The target is a TIGR03086 family protein from Actinomycetes.

Target sequence: MTGVIDQIDRALDMTAAVVKGITDDGLAVPTPCPGWDVRTELNHLVGGMRIFAAELTRTDAGADHETDWLGGDPHAAFATAADLDRAAWHRPHVLGMTVHLGFGAVPGPMAALIHLTEVLVHGADLAIATSQEALLDEHACASLLTVMVGMDFDTFRRPGMFGPALSAPAGAPAHHQLLAFLGRTLPPH

Starting minibinder: MSSWEKFFKLDDEVKMFLMKYYLMALIAGVDNYKEIIKEVFDKAYELYKEGKTNEEIIEKLKKLIQ

A model of the two together, with the target as the first chain:
Amino acid sequence: MTGVIDQIDRALDMTAAVVKGITDDGLAVPTPCPGWDVRTELNHLVGGMRIFAAELTRTDAGADHETDWLGGDPHAAFATAADLDRAAWHRPHVLGMTVHLGFGAVPGPMAALIHLTEVLVHGADLAIATSQEALLDEHACASLLTVMVGMDFDTFRRPGMFGPALSAPAGAPAHHQLLAFLGRTLPPH
Amino acid sequence: MSSWEKFFKLDDEVKMFLMKYYLMALIAGVDNYKEIIKEVFDKAYELYKEGKTNEEIIEKLKKLIQ
């Protein structure tokens, strides 16, 4: 079984490839997150990467997800965040930390799972929005779905946050199955 | 008392519920997730201070979340 740090590395590589293919015209395209366009979702993802990296290094990111992390160069912003994020997760003993997230804290392995989920899910949303689904790591998406099915996710479904789980068509790729489980409405083609 | 100190006073069952909710809020793609998370965390501590059991706290949080 591949370790969670290696899984984060692979998710970052996958999402970096997706981000590299996003054009200026593509920033305004809606994503599977209702009300969000590519720019909004990418900014949220970059913000999370910066916040996790700061927490793992016991520094202050100085901002939250709502900060404009992308500025005038979204590609450079993602690349910088990915470098910091990767370096932070590769620090010695990182999985032995208590990681502060928002108003709470979790053991390092749980924090790694939370971060992996954020990178894979938002990465998949971005790939769908920009017609780059071929870049997605289907094995990673299938593995994450298995974990998430075990989390009693229905407790948290509500209007304005998550809808009910949607069925994916027979034979659908793993990233469709993952996002449908999370209540995303996906394009038919 | 800081939000971290409040969180650490809670029992593990409540802490795990809150952190699962935090994960779900992060991936939901909503603009006000930070305020939603804060509201639920603050409510959990308030109920703890009132002497509610873990079961009572979680049931009230589920209603707050819907």

Every structure and outcome here is a computer prediction, with no laboratory measurement behind it.

What happens when the starting binder, our first template, takes A25K, A28E and K38R? The combination is predicted to be very harmful. In the template, A28 rests against target M161, A25 grazes it, and K38 lies on target F103. The new design cannot be placed reliably on the target. Two charges beside a nonpolar methionine are a plausible cause, though no substitution is tested separately.

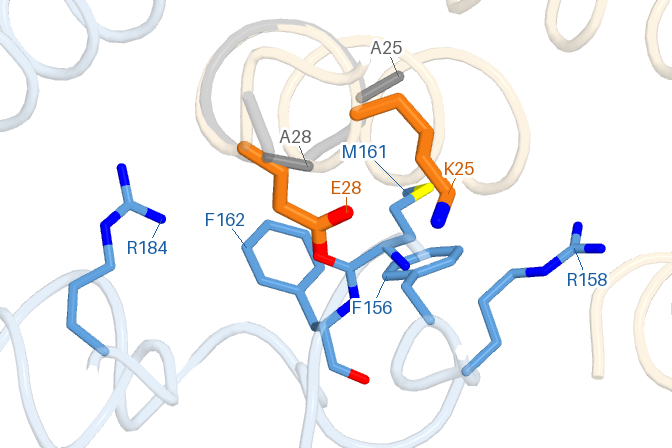
A28E and A25K laid onto the template's pose near target F156, R158, M161 and F162, with old side chains gray, new ones orange and target residues blue. Here and below, any dashes link polar atoms that lie close in one sampled model; the text follows the consensus of the predictions, so the two can differ.

How does the same template respond to M19T, M24A and F41L? This set is predicted to be very helpful. Binder residue 19 keeps target V106 but trades L101 and G104 for M110. A24 still meets target F153 and F156, giving up M148 and F162, while L41 stays on target F103. Smaller side chains may let the binder settle better: its Y22 now reaches target F103 and I114, and its I27 backbone hydrogen-bonds to target E118. All three substitutions pass into the new template.

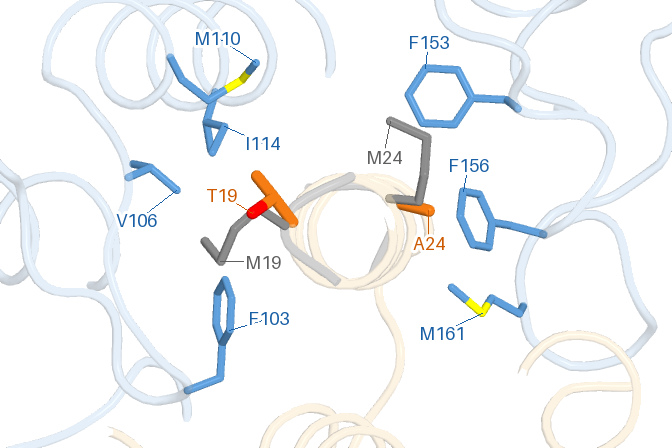
M24A and M19T beside target V106, M110, F153 and F156.

What do F17I, I27F and K34R do? Together they are predicted to be strongly harmful, leaving no trustworthy pose. The template's F17 lies on target T155 and F156, its K34 forms a salt bridge with target D64, and its I27 nestles among target T117, F162 and L182. That hollow may be too tight for a phenyl ring, but the other substitutions could share the blame.

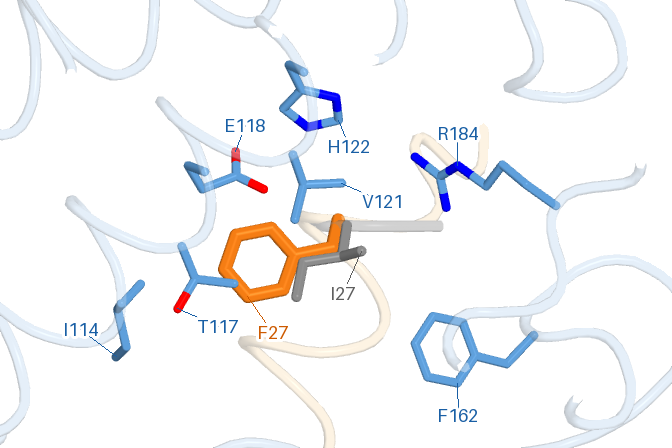
I27F laid onto the template's pose among target T117, E118, F162 and R184.

Suppose the binder takes N32D and K62E instead? The pair is predicted to be very harmful. N32 made a backbone hydrogen bond with target E66, whereas D32 sets a negative charge near that acid. E62 adds a hydrogen bond to its contact with target T155, but binder K34 loses its salt bridge to target D64. Repulsion from this acidic loop is a reasonable explanation.

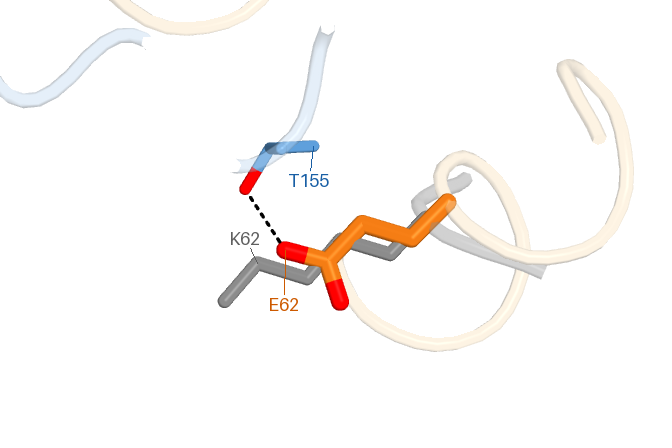
K62E next to target T155.

Where do W4Y, A25L and I37K lead? They are predicted to be harmful, so the template stands. W4 lay on target H100, G104 and A105; Y4 covers H100 and G102 through G104, hydrogen-bonding to the G102 backbone. L25 makes fuller contact with target M161 than alanine did. K37 still touches target F103, but a charged lysine may suit that ring less well than isoleucine.

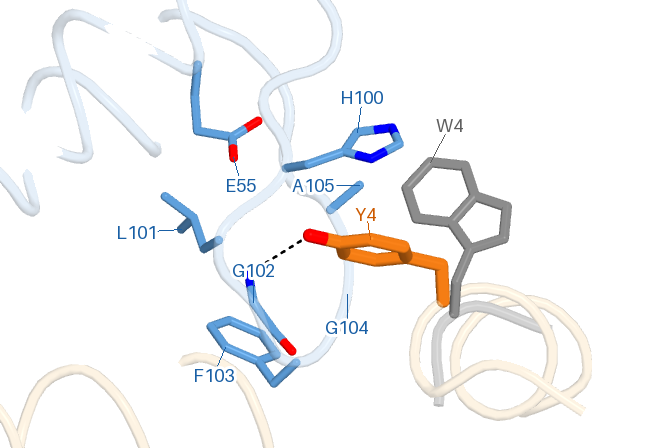
W4Y along target H100 through A105.

How about W4L, A24I and I37V? This trio is predicted to be harmful too. L4 keeps target H100 and G104 but loses A105, and V37 remains on target F103. I24 adds target F162 just as binder I27 loses it. A smaller residue 4 or crowding around residue 24 could account for the decline.

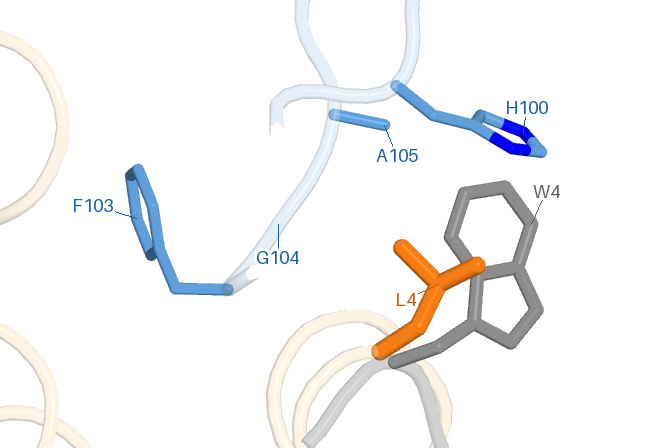
W4L beside target H100, F103, G104 and A105.

What does L26E do alone? It is predicted to be harmful. The leucine lay against target H44 and E118, with backbone hydrogen bonds to target H44 and H122. Glutamate also hydrogen-bonds to both histidines, but brings its charge close to E118. The like charges probably cost more than those bonds repay.

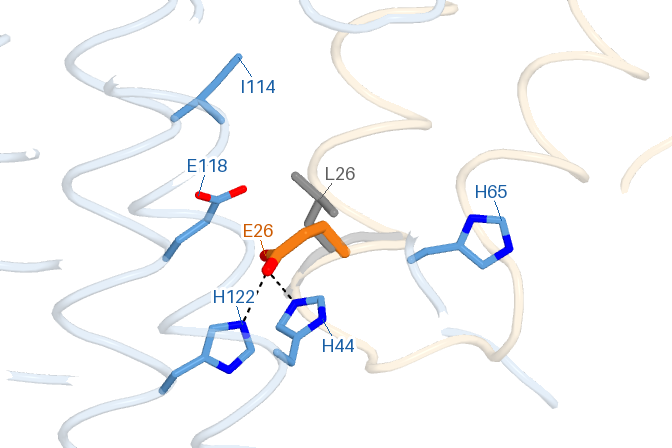
L26E among target H44, E118 and H122.

What follows from pairing Y22S with G29Q? These substitutions are predicted to be severely harmful, and no dependable complex emerges. Y22 had touched target L101, F103 and I114, a span too wide for serine. G29, in a binder loop, had a backbone hydrogen bond to target W36, and glutamine may not fit that turn. Either change could be responsible.

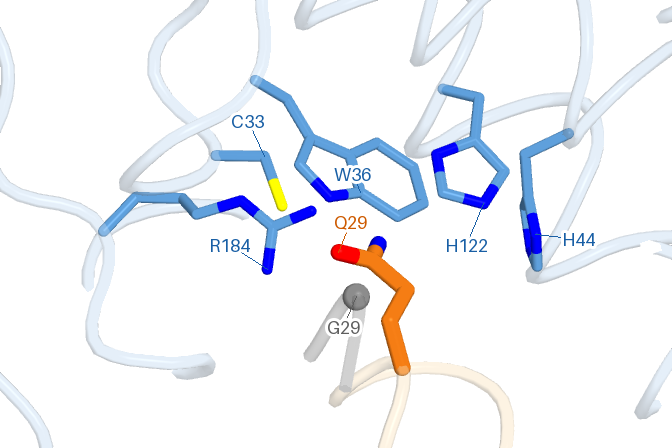
G29Q near target C33, W36, H44, H122 and R184.

How does a design with W4T, F17L and A24L fare? The set is predicted to be very harmful. T4 only brushes the stretch around target H100 and G104 that tryptophan covered, and L17 holds target F156 but loses T155. L24 reaches target F162 while binder I27 and A28 lose it, echoing A24I. Removing two aromatic rings probably thins the interface, and bulk at 24 may add to the cost.

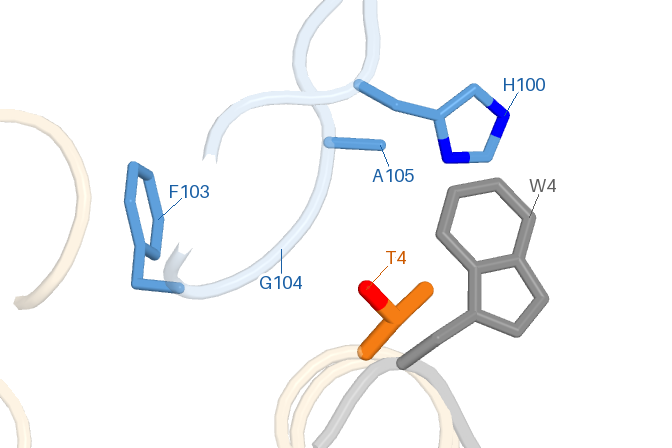
W4T beside target H100, F103, G104 and A105.

What if the only substitution is L26Y? It is predicted to be highly harmful, with no convincing placement of the binder. Leucine's space against target H44 and E118 may be unable to hold a long, rigid ring. Having outperformed both glutamate and tyrosine, leucine stays.

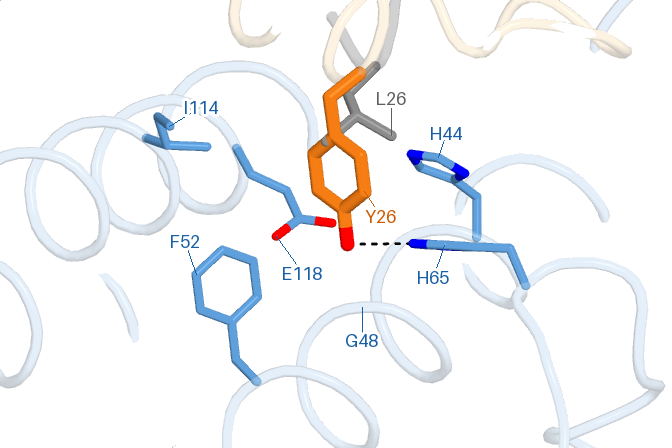
L26Y near target H44, F52, H65 and E118.

What comes of F7H, A24S and N32S? The combination is predicted to be harmful. H7 keeps phenylalanine's contacts with target F103 through A105 and adds a hydrogen bond to the A105 backbone. S24 adds target F162, and S32 retains the backbone bond to target E66, though binder G29 loses its bond to target W36. Polar groups at 7 and 24 may pay for shedding water beside the target's phenylalanines.

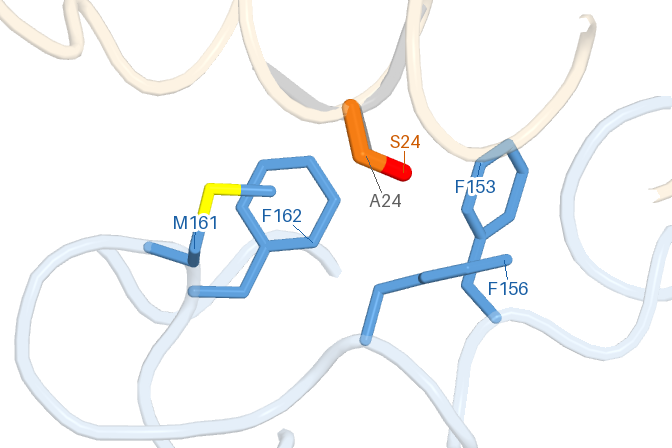
A24S among target F153, F156, M161 and F162.

And W4Y with A25L, leaving I37 in place? This pair is predicted to be helpful and joins the template. Y4 again trades target A105 for G102 and F103, bonding to the G102 backbone, and L25 leans on target M161, which alanine only skimmed. Binder S3 also gains a hydrogen bond to the target F103 backbone. The two substitutions share the credit. Because the earlier design containing them differed only by I37K, that lysine accounts for its poorer result.

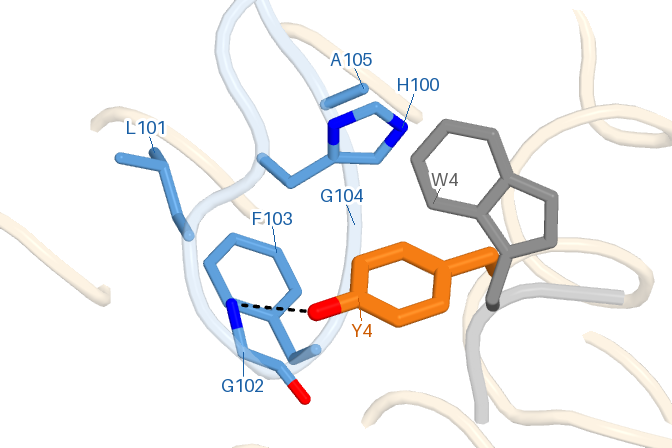
W4Y with target H100, G102, F103 and G104.

Does K34Y change anything? It is predicted to be harmless, with about the same result as the template, and is not carried forward. The salt bridge to target D64 gives way to ring contacts with target H65 and G102, so one kind of interaction may offset the other.

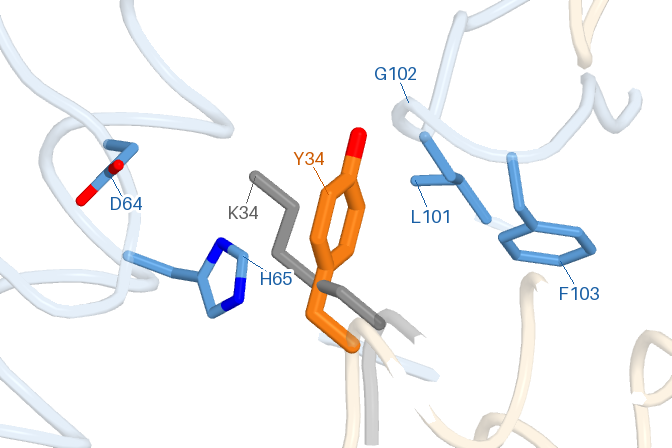
K34Y near target D64, H65 and G102.

What is the effect of Y4E with F7I? The pair is predicted to be very harmful. E4 hydrogen-bonds to target H100 but abandons G102 through G104. I7 keeps target F103 and G104 while losing A105, and binder S3 comes away from F103. Flat rings seem better suited to this glycine-rich loop, where the target's backbone lies exposed.

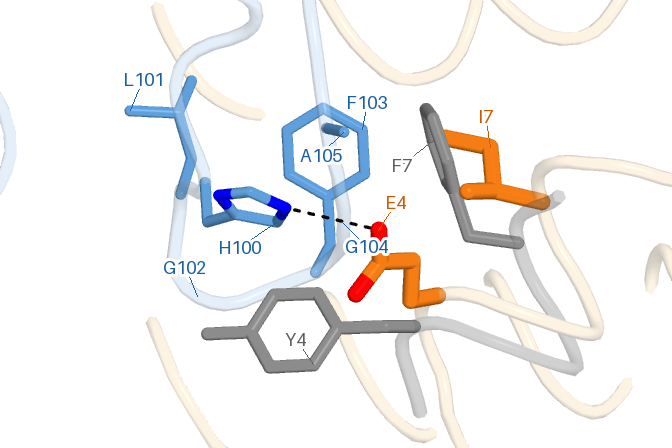
Y4E and F7I along target H100 through A105.

What about F8E by itself? It is predicted to be helpful, and this design becomes the template. Neither side chain has a lasting contact with the target. Elsewhere, binder F7 replaces T19 on target V106, binder V30 regains target M161, and binder A24 loses target F162. These small shifts do not clearly explain the gain.

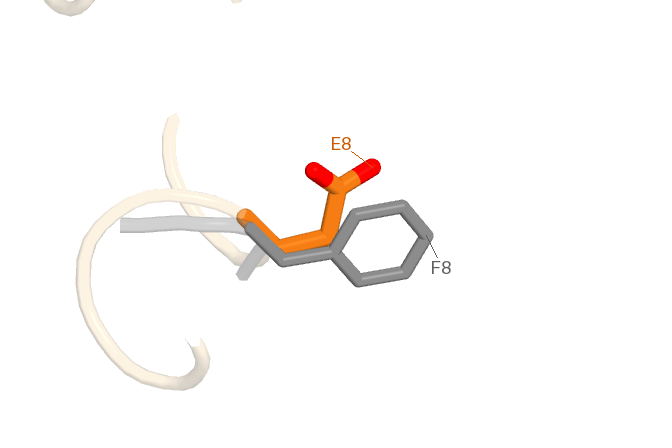
F8E on the binder, with no target residue near enough to draw.

How do L25R, V30M and D31I play out? Together they are predicted to be strongly harmful. R25 keeps leucine's contact with target M161 but puts a positive charge near target R158. M30 stays on M161, and I31 lies against target E66, which aspartate hardly reached. Repulsion at 25 is a likely contributor, consistent with the design containing A25K, although neither case isolates it.

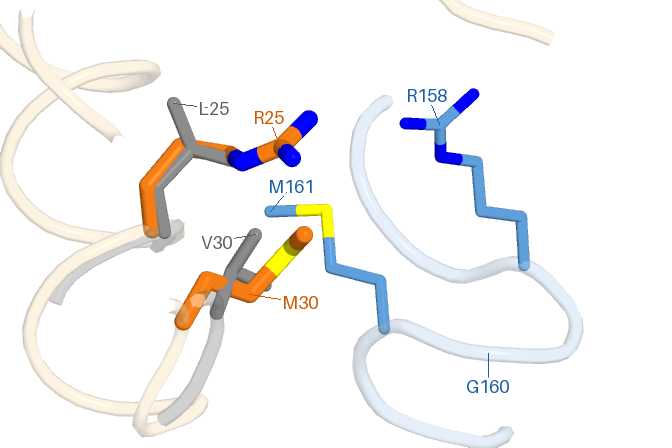
V30M and L25R beside target R158, G160 and M161.

What happens with Y4L and L41F? The pair is predicted to be harmful and is set aside. L4 holds target H100 and G104 but loses F103 and the backbone bond to G102. F41, though larger than leucine, only grazes target F103. Both changes may loosen the modelled hold on this loop.

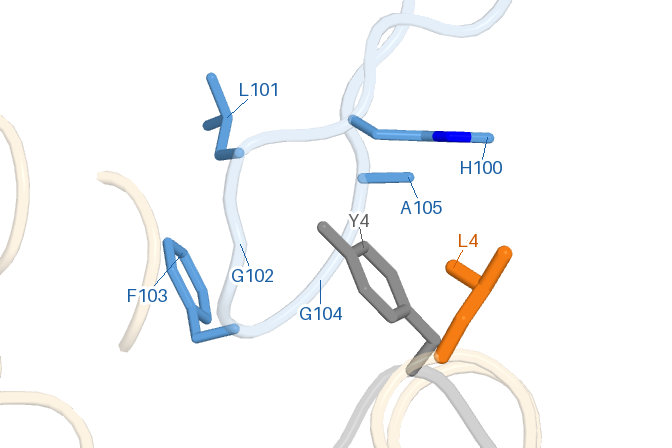
Y4L along target H100 through A105.

The best design overall carries W4Y, F8E, M19T, M24A, A25L and F41L. It is predicted to be far better than the start, with a confidently modelled interface.

Final sequence: MSSYEKFEKLDDEVKMFLTKYYLALLIAGVDNYKEIIKEVLDKAYELYKEGKTNEEIIEKLKKLIQ

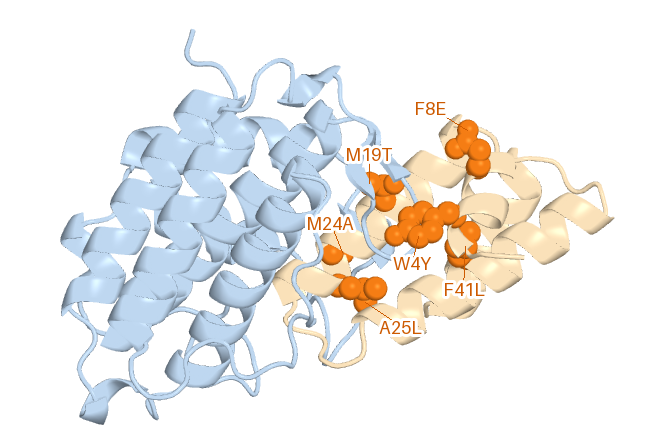
The final complex, with the target pale blue, the binder pale orange and side chains that differ from the start as orange spheres.

The predictions favor a binder that covers two largely nonpolar areas. Around the target's G102 to G104 loop, they favor aromatic rings at binder positions 4, 7 and 22, with Y4 and Y22 also hydrogen-bonding to the target backbone, and aliphatic residues at 37 and 41 against target F103. Around target F156, M161 and F162, the best design uses F17 and Y21, a small alanine at 24, leucine at 25, isoleucine at 27 and alanine at 28. Binder T19 meets target M110, and binder L23 lies on target I114, T117 and F153. Much of this rests on grouped substitutions or modelled contacts alone. The isolated comparisons favor leucine at 26, isoleucine over lysine at 37 and glutamate over phenylalanine at 8, and accept lysine or tyrosine at 34.

The same predictions argue against acids near target E66 or E118, positive charge near target R158, large rings at binder positions 26 and 27, and stripping away the aromatic side chains that cover the target's loops.